# Side-chain replacements in a nanobody against an MmcQ/YjbR family protein

The starting design was a nanobody (VHH) that met its target, a bacterial MmcQ/YjbR family DNA-binding protein, with all three CDR loops and part of its framework. All structures here were modeled, and every effect on binding is a prediction drawn from them, not a measurement.

Target sequence: MNYDSLCKYLEAKPDSRRDMPFGADTLVFKVMGKIFALVAWQADPLTVNLKVDPVEALFLRKQYPAVMAGYHMNKKHWNTVTLDGSIPDAEIQRMIDDSYGLVVKGLSKAQQDRLRMMGWMDDEA

Starting nanobody: QLQLVESGGGLVQAGGSMRLSCAASRNIDYSILGWHRQAPGKQRELVAKIPDDGAYYADSVKGRFTISRDNTKNTVYLQMNSLKVEDTAVYYCAALDFDDDEIYWGQGTQVTVSS

A model of the two together, with the target as the first chain:
């Protein structure tokens, strides 16, 4: 998964907003003001930081050498994923979907209802 | 939520020094911290940022400004040396906080550099 396809997938999430609050080297993707992904677009290989269930985080880190505890982040709830080709695109997309869903489920009920009207599909519903 | 309160601004002569402080209302262990400034009629610009293993500076302030953090005091600092009139701005503390996944801004502190 390359920079363009990664950003396109992240931008396609309902109400996804892209920002560079701390300079041009890091893209921050937000939903309703909450961060669900960060992209180090100047990194080679490219990296994306994603929120994750703590049990799933440990599992993914054991399964994929390209998955590490989130750098500069709450390591319990964030992974850094290196897009070096070792992880299938479908798995990266699933990790993005899970990060977005975790963040949305922490929002207020009213915010979640607005996101459903914008096209968010809550898999557990 | 995280509240950020800047202090230490004021009037200083060109060539002088000033230290800004930013007090956070809770721990900043999982935050990327930074200082931004907005001069009259200009857009807000990043001055410096400090993740946990380095510091980044705008080209206009490299070698003159130093960002630092003290997580035990929940405080971030900006040491400004060799100040120029063009450094006159409102300075804002900012945080990318990963305890609640938000971006927070302080209210700002005025720095005025007189010739």
């Amino acid at each position: 998964m390359n920079y363009d396809s990664l950003c396109k997938y992240l931008e396609a999430k309902p109400d996804s907003r892209r920002d560079m609050p701390f300079g041009a080297d890091t893209l921050v993707f937000k939903v309703m003001g909450k961060i669900f992904a960060l992209v180090a677009w100047q990194a080679d290989p490219l990296t994306v930081n994603l929120k994750v269930d703590p049990v799933e985080a440990l599992f993914l880190r054991k399964q994929y050498p390209a998955v590490m505890a989130g750098y500069h982040m709450n390591k319990k709830h964030w992974n850094t994923v290196t897009l070096d080709g070792s992880i299938p695109d479908a798995e990266i997309q699933r990790m993005i979907d899970d990060s977005y869903g975790l963040v949305v489920k922490g929002l207020s009920k009213a915010q979640q209802d607005r996101l459903r009207m914008m096209g968010w599909m809550d898999d557990e519903a | 939520q995280l509240q950020l309160v800047e202090s230490g601004g004021g009037l200083v002569q060109a060539g002088g020094s000033m230290r800004l402080s930013c007090a956070a209302s809770r721990n900043i262990d999982y935050s990327i911290l930074g200082w931004h400034r907005q001069a009259p009629g200009k857009q807000r610009e990043l001055v410096a940022k400090i993740p946990d293993d380095g510091a980044y500076y705008a080209d206009s302030v490299k070698g003159r400004f130093t960002i630092s953090r003290d997580n035990t005091k929940n405080t971030v600092y900006l040491q400004m040396n060799s100040l120029k009139v063009e450094d006159t701005a409102v300075y804002y503390c900012a945080a990318l906080d990963f305890d609640d996944d938000e971006i927070y801004w302080g209210q700002g502190t005025q720095v005025t550099v007189s010739s």

Residues are numbered sequentially along each chain, not by an antibody scheme. Framework and loop side chains surrounded target Phe22, while CDR1 and CDR2 met target His72. CDR3 paired its backbone with the target strand at Ile35 and formed salt bridges to target Lys34 and Lys51. Each mutant was made from the running best, initially this design, and compared with it.

## Lys49→Trp

In CDR2, Lys49 lay against target Phe22, hydrogen-bonded to its backbone and formed a salt bridge with target Asp25. With tryptophan, predicted binding was weaker, and lysine was retained. The indole could not be placed reliably, but loss of the charge pair is a likely cause.

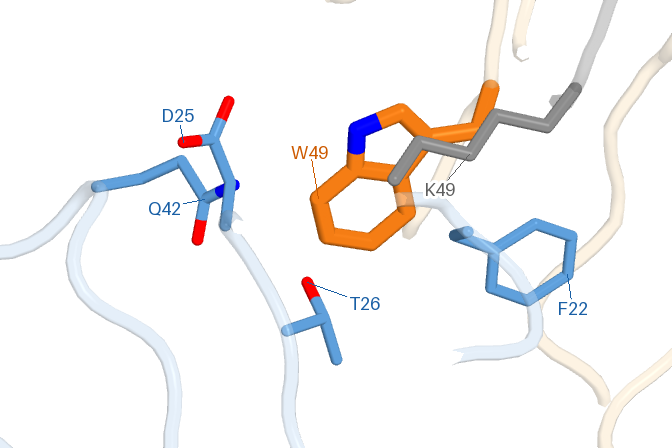
Lys49→Trp, with the old side chain in gray, the new one in orange, and target Phe22, Asp25, Thr26 and Gln42 in blue. Dashes in these pictures mark polar contacts in a single prediction; the text follows the consensus of the predictions, so the two can differ.

## Asp53→Glu

Asp53 of CDR2 only grazed target Tyr71 and His72. Lengthening it to glutamate left predicted binding about the same, and the running best stood. The glutamate's position was uncertain; a peripheral acid may simply contribute little at either length.

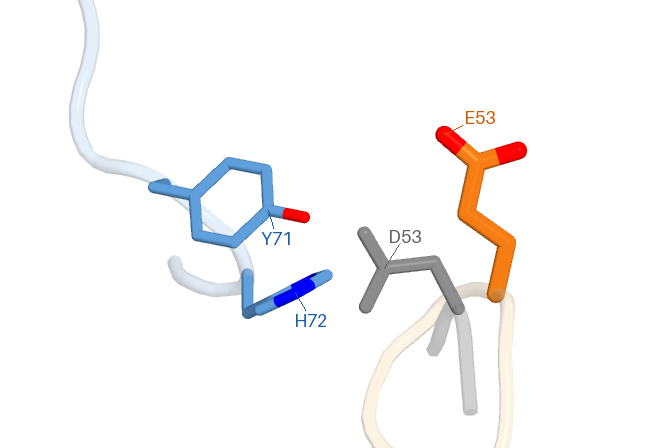
Asp53→Glu beside target Tyr71 and His72.

## Asp100→Arg

Asp100 in CDR3 used its backbone to hydrogen-bond with target Lys34. Arginine was expected to have little effect on affinity and was not adopted. Its conformation was unresolved, but a contact made through the backbone could plausibly survive a charge reversal.

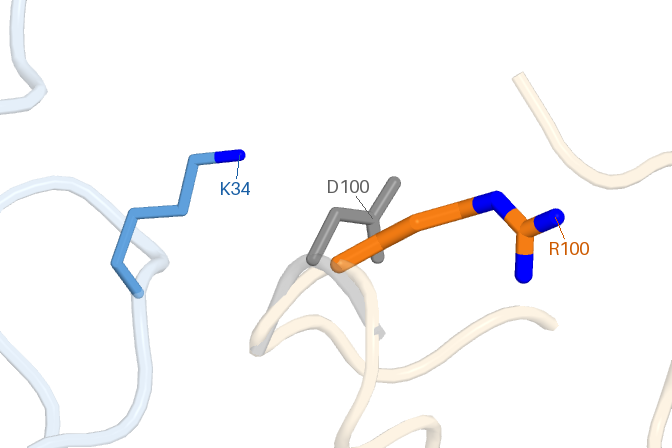
Asp100→Arg near target Lys34.

## Asp52→Ser

Asp52 of CDR2 rested against target His72 and hydrogen-bonded to it. The serine mutant had similar predicted binding, so aspartate stayed. Serine preserved both interactions and added a bond from its own backbone to the histidine, suggesting that a small polar group sufficed without a charge.

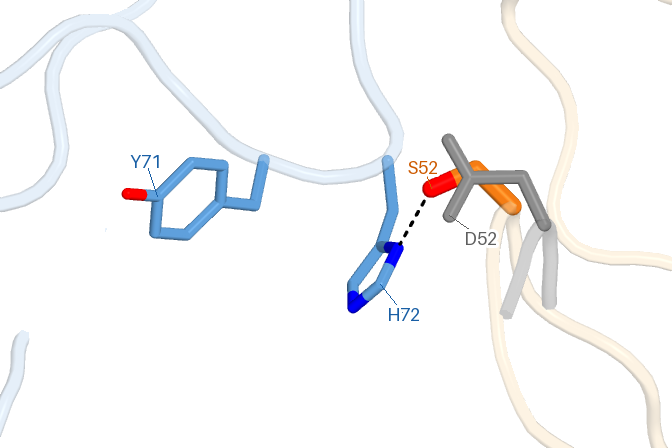
Asp52→Ser with target Tyr71 and His72.

## Leu33→Ile

Leu33 in CDR1 made only marginal contact with target Phe22. Exchanging it for isoleucine left predicted binding essentially unchanged, and leucine remained. No reliable geometry emerged, though swapping isomers so lightly involved in the interface would probably disturb little.

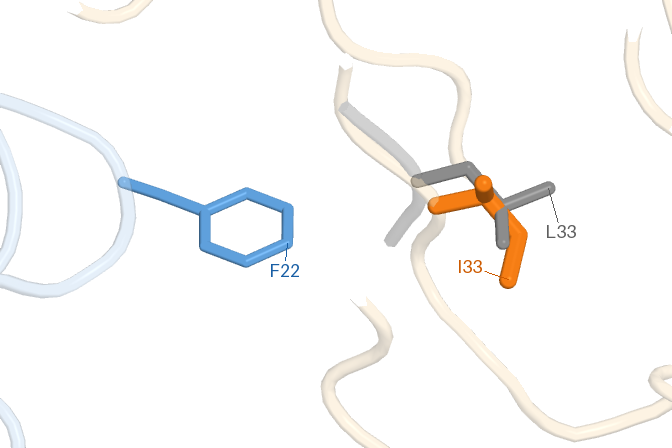
Leu33→Ile near target Phe22.

## Tyr30→Asn

Tyr30 of CDR1 leaned on target Asn74. Its replacement by asparagine was expected to enhance affinity, and this mutant became the running best. Asn30 still touched Asn74, which gained a hydrogen bond from binder Asp99, while binder Ile103 lost contact with target Lys30. Removing the bulky ring may have let CDR3 reach Asn74.

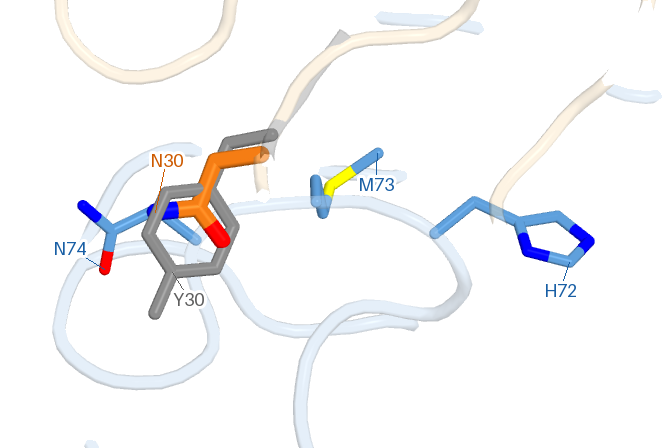
Tyr30→Asn beside target His72, Met73 and Asn74.

## Asp101→Ser

Asp101 in CDR3 paired backbone to backbone with target Ile35. Its side chain lay against target Lys51 and Trp78, forming a salt bridge with the former and a hydrogen bond with the latter. Serine gave comparable predicted binding and was not carried forward.

Ser101 kept the backbone pairing, touched Ile35 and hydrogen-bonded to Lys51. Binder Ile32 lost contact with target His72, but new hydrogen bonds joined binder Asp53 to His72 and the backbone of binder Phe98 to Trp78. These gains may have offset the missing salt bridge.

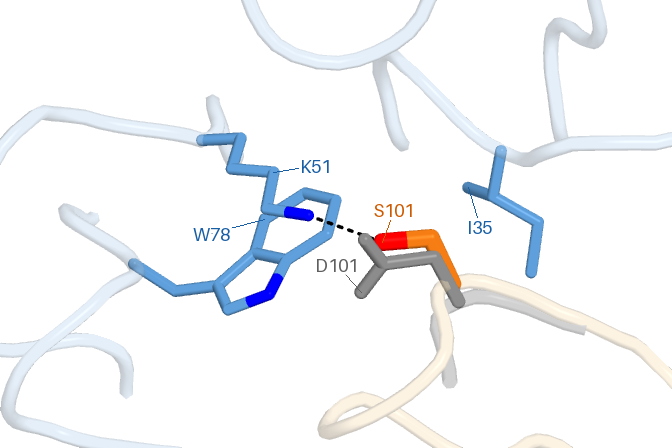
Asp101→Ser among target Ile35, Lys51 and Trp78.

## Lys49→Arg

Binder Lys49, the partner of target Phe22 and Asp25, was replaced by another cation, arginine. Predicted binding was much weaker, and the mutant was dropped. Arginine had no dependable placement. Since charge alone was not enough, the site may need lysine's particular reach and compact amino group.

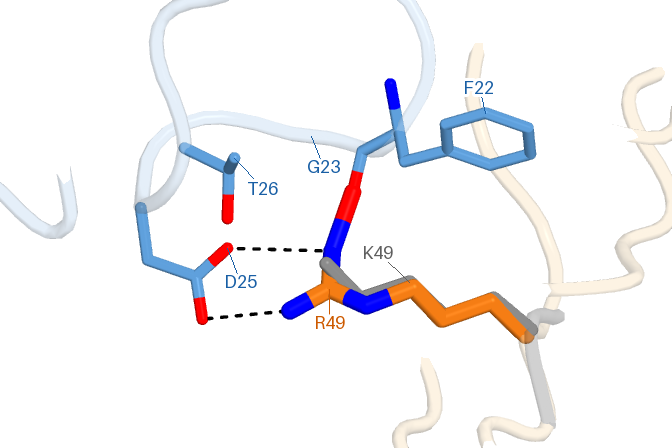
Lys49→Arg with target Phe22, Gly23, Asp25 and Thr26.

## Asp101→Thr

Threonine took the place of binder Asp101, which engaged target Ile35, Lys51 and Trp78. This replacement was expected to reduce affinity and was set aside. Thr101 touched Ile35 and kept the backbone pairing but lost the other two partners, the probable cost. Binder Lys49 also traded its hydrogen bond with the target Phe22 backbone for one with target Thr26.

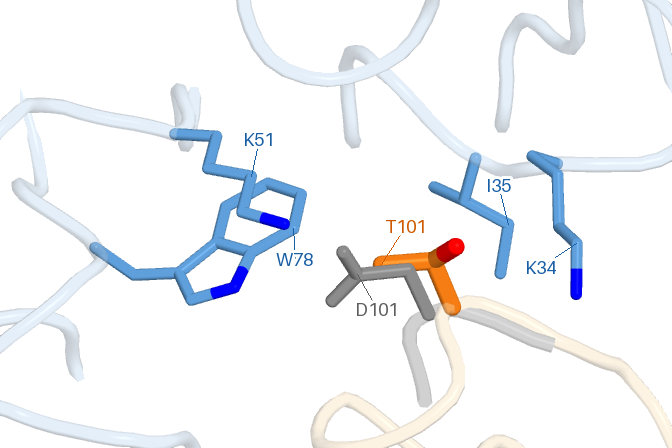
Asp101→Thr among target Lys34, Ile35, Lys51 and Trp78.

## Asp101→Ala

Alanine removed the carboxylate that binder Asp101 presented to target Lys51 and Trp78. Predicted binding weakened, so aspartate stayed. Ala101 held only target Ile35, through backbone pairing and packing. New hydrogen bonds, from binder Lys49 to target Thr26 and from the binder Phe98 backbone to Trp78, apparently did not make up for losing Lys51.

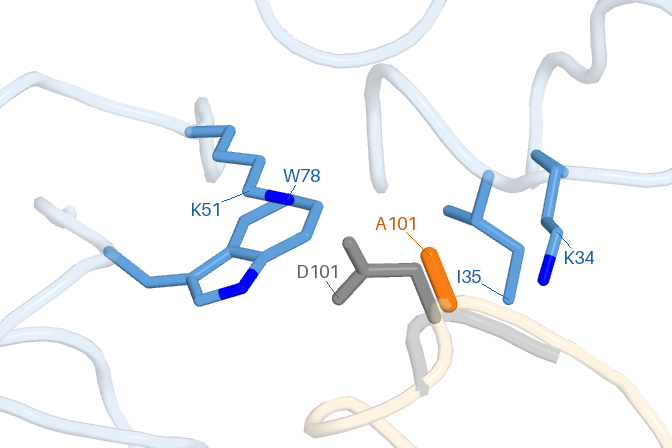
Asp101→Ala with target Lys34, Ile35, Lys51 and Trp78.

## Asp99→Thr

Asp99 of CDR3 hydrogen-bonded to target Asn74 in the running best. With threonine there, predicted binding was weaker, and the replacement was discarded. Thr99 made no persistent target contact, suggesting that the bond acquired along with binder Asn30 was useful.

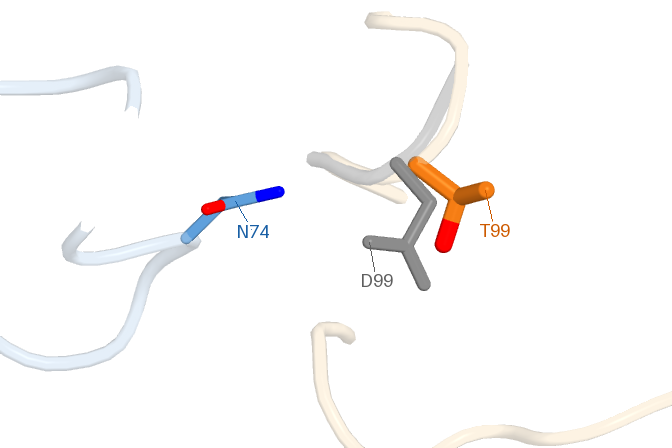
Asp99→Thr near target Asn74.

## Asp52→Phe

Binder Asp52, a hydrogen-bonding neighbor of target His72, became phenylalanine. The mutant was rejected because the replacement was expected to reduce affinity sharply. The ring's position was uncertain. Given that serine was tolerated, excess bulk or loss of the polar group is a likelier cause than loss of charge.

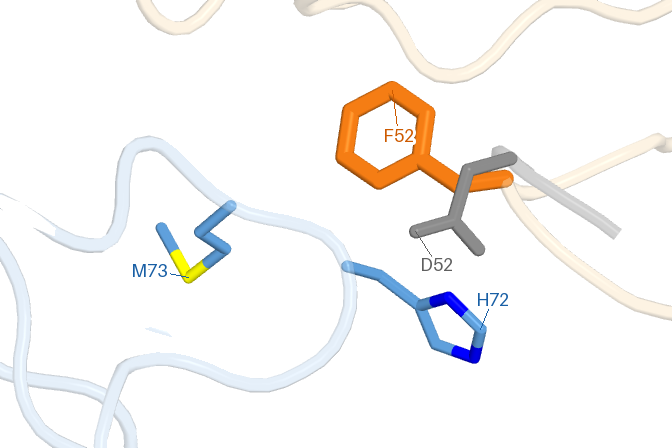
Asp52→Phe beside target His72 and Met73.

## Ala95→Met

Ala95 in CDR3 scarcely reached target Phe22. Methionine weakened predicted binding and was not kept. It could not be located with confidence, so the contacts do not explain this result.

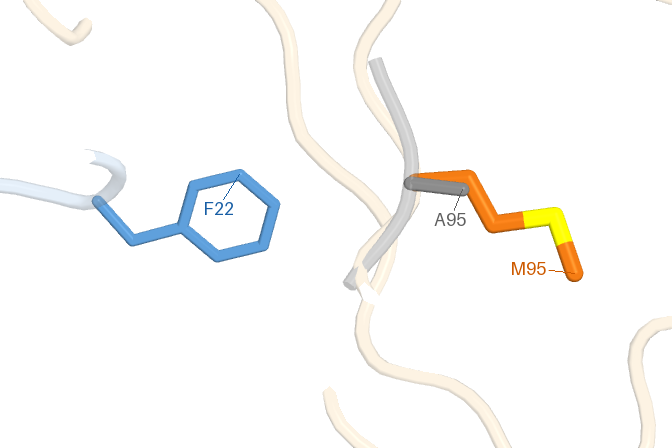
Ala95→Met near target Phe22.

## Phe98→Tyr

Phe98 of CDR3 nestled against target Leu38, Met73 and Trp78, and tyrosine added a hydroxyl at the tip of its ring. Predicted binding was far weaker, leaving the running best unchanged. No trustworthy arrangement was obtained, but the site may lack room for a longer side chain that pushes a hydroxyl toward nonpolar surface.

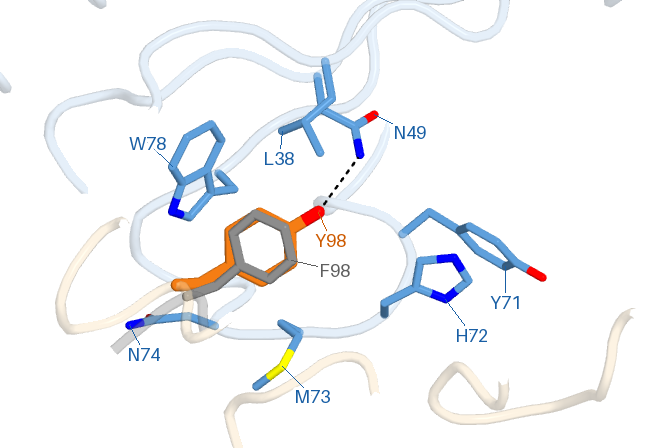
Phe98→Tyr amid target residues including Leu38, Met73, Asn74 and Trp78.

## Ile32→Trp

Ile32 in CDR1 sat against target Phe22 and His72. Predicted binding was stronger with tryptophan, which joined Asn30 in the running best. Trp32 kept both contacts, extended to target Thr26 and Leu38, and hydrogen-bonded to the His72 backbone. Binder Asn30 also gained contact with target Met73, and binder Ile103 with Phe22. The indole probably filled space that isoleucine had left open, while its NH supplied a polar anchor.

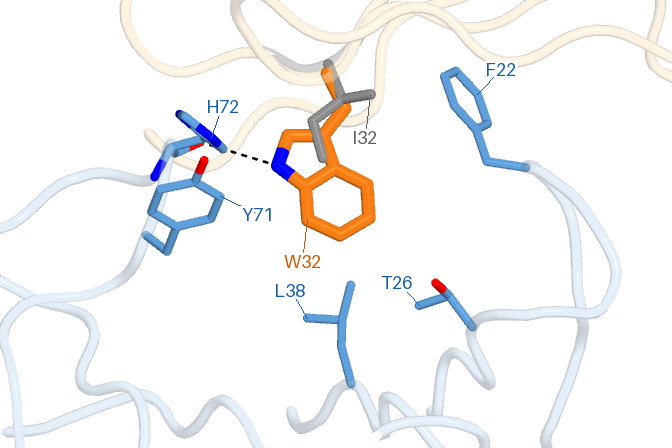
Ile32→Trp with target Phe22, Thr26, Leu38, Tyr71 and His72.

## Phe98→Ser

Binder Phe98 now contacted target Ile35, Leu38, Met73 and Trp78, and its backbone hydrogen-bonded to Trp78. Shrinking it to serine was expected to enhance affinity, and the replacement was carried forward.

Ser98 retained the Met73 and Trp78 interactions and added a hydrogen bond to the backbone of target Asn74. Binder Leu96 and Ile103 took over contact with Leu38 and Ile35, respectively, although binder His36 and Ile103 no longer lay against target Phe22. The gain may reflect a new polar bond made while neighbors covered the vacated surface. Serine was tested only with Trp32 present and might depend on it.

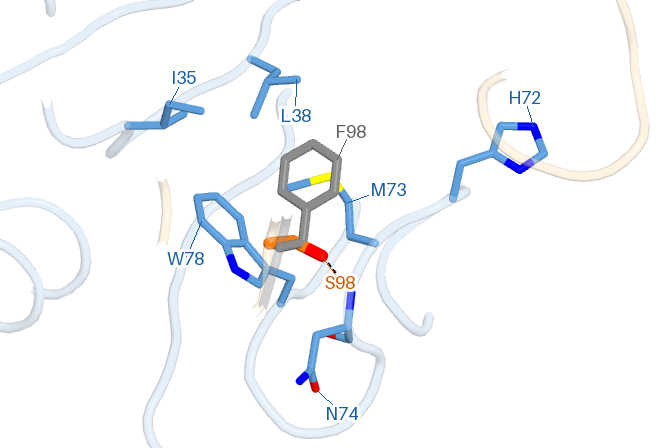
Phe98→Ser among target Ile35, Leu38, His72, Met73, Asn74 and Trp78.

## Asp101→Ser alongside Trp32 and Ser98

Binder Asp101, still engaging target Ile35, Lys51 and Trp78, was again replaced by serine. This time predicted binding was much weaker, and aspartate was retained. Ser101 made the same contacts as before, but the backbone of binder Asp100 lost its bond to target Lys34, and nothing was gained elsewhere. The backbone bond from binder position 98 to Trp78 already existed, so perhaps it could no longer compensate for the lost carboxylate.

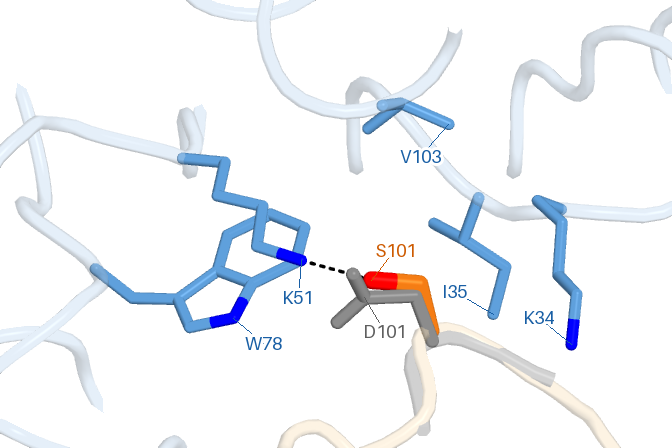
Asp101→Ser with target Lys34, Ile35, Lys51, Trp78 and Val103.

## Pro51→Ile

Pro51 of CDR2 abutted target His72. Isoleucine made no appreciable difference to predicted binding, and proline was kept. Ile51 touched the same histidine, suggesting that either nonpolar side chain could serve.

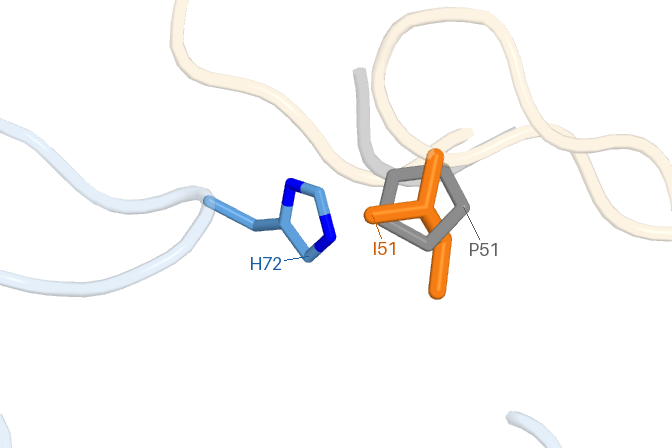
Pro51→Ile beside target His72.

## The design carrying Tyr30→Asn, Ile32→Trp and Phe98→Ser

The best design overall combined these three replacements. Its predicted binding was far stronger than that of the starting nanobody, and its interface was modeled with moderate confidence.

Final nanobody: QLQLVESGGGLVQAGGSMRLSCAASRNIDNSWLGWHRQAPGKQRELVAKIPDDGAYYADSVKGRFTISRDNTKNTVYLQMNSLKVEDTAVYYCAALDSDDDEIYWGQGTQVTVSS

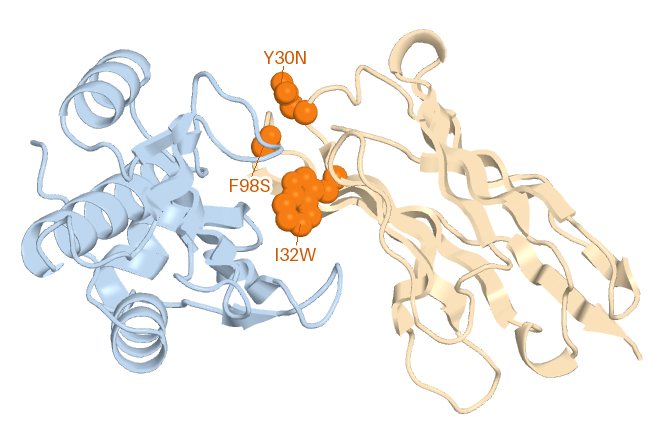
The whole final complex, with the target in pale blue, the binder in pale orange and the side chains that differ from the start as orange spheres.

## What the predictions favored

Around target Phe22, the predictions favored a nonpolar surround of binder Leu46, Ala94 and Leu96, with a large tryptophan at position 32 spanning to target His72 and lysine at 49 pairing with target Asp25. Near target Asn74, they favored small polar binder residues: Asn30, Ser98 and Asp99. Binder Asp101 best joined backbone pairing at target Ile35 with bonds to target Lys51 and Trp78. Binder His36, Glu102 and Ile103 completed the interface but, like positions 46, 94 and 96, were never varied.

The binder replacements to avoid were tryptophan or arginine at 49, phenylalanine at 52, methionine at 95, tyrosine at 98 and threonine at 99. Those tried at 33, 51, 53 and 100 mattered little, as did serine at 52. The carboxylate at 101 was best kept: threonine and alanine weakened predicted binding, and serine, tolerated in an earlier design, was strongly disfavored once Trp32 and Ser98 were in place.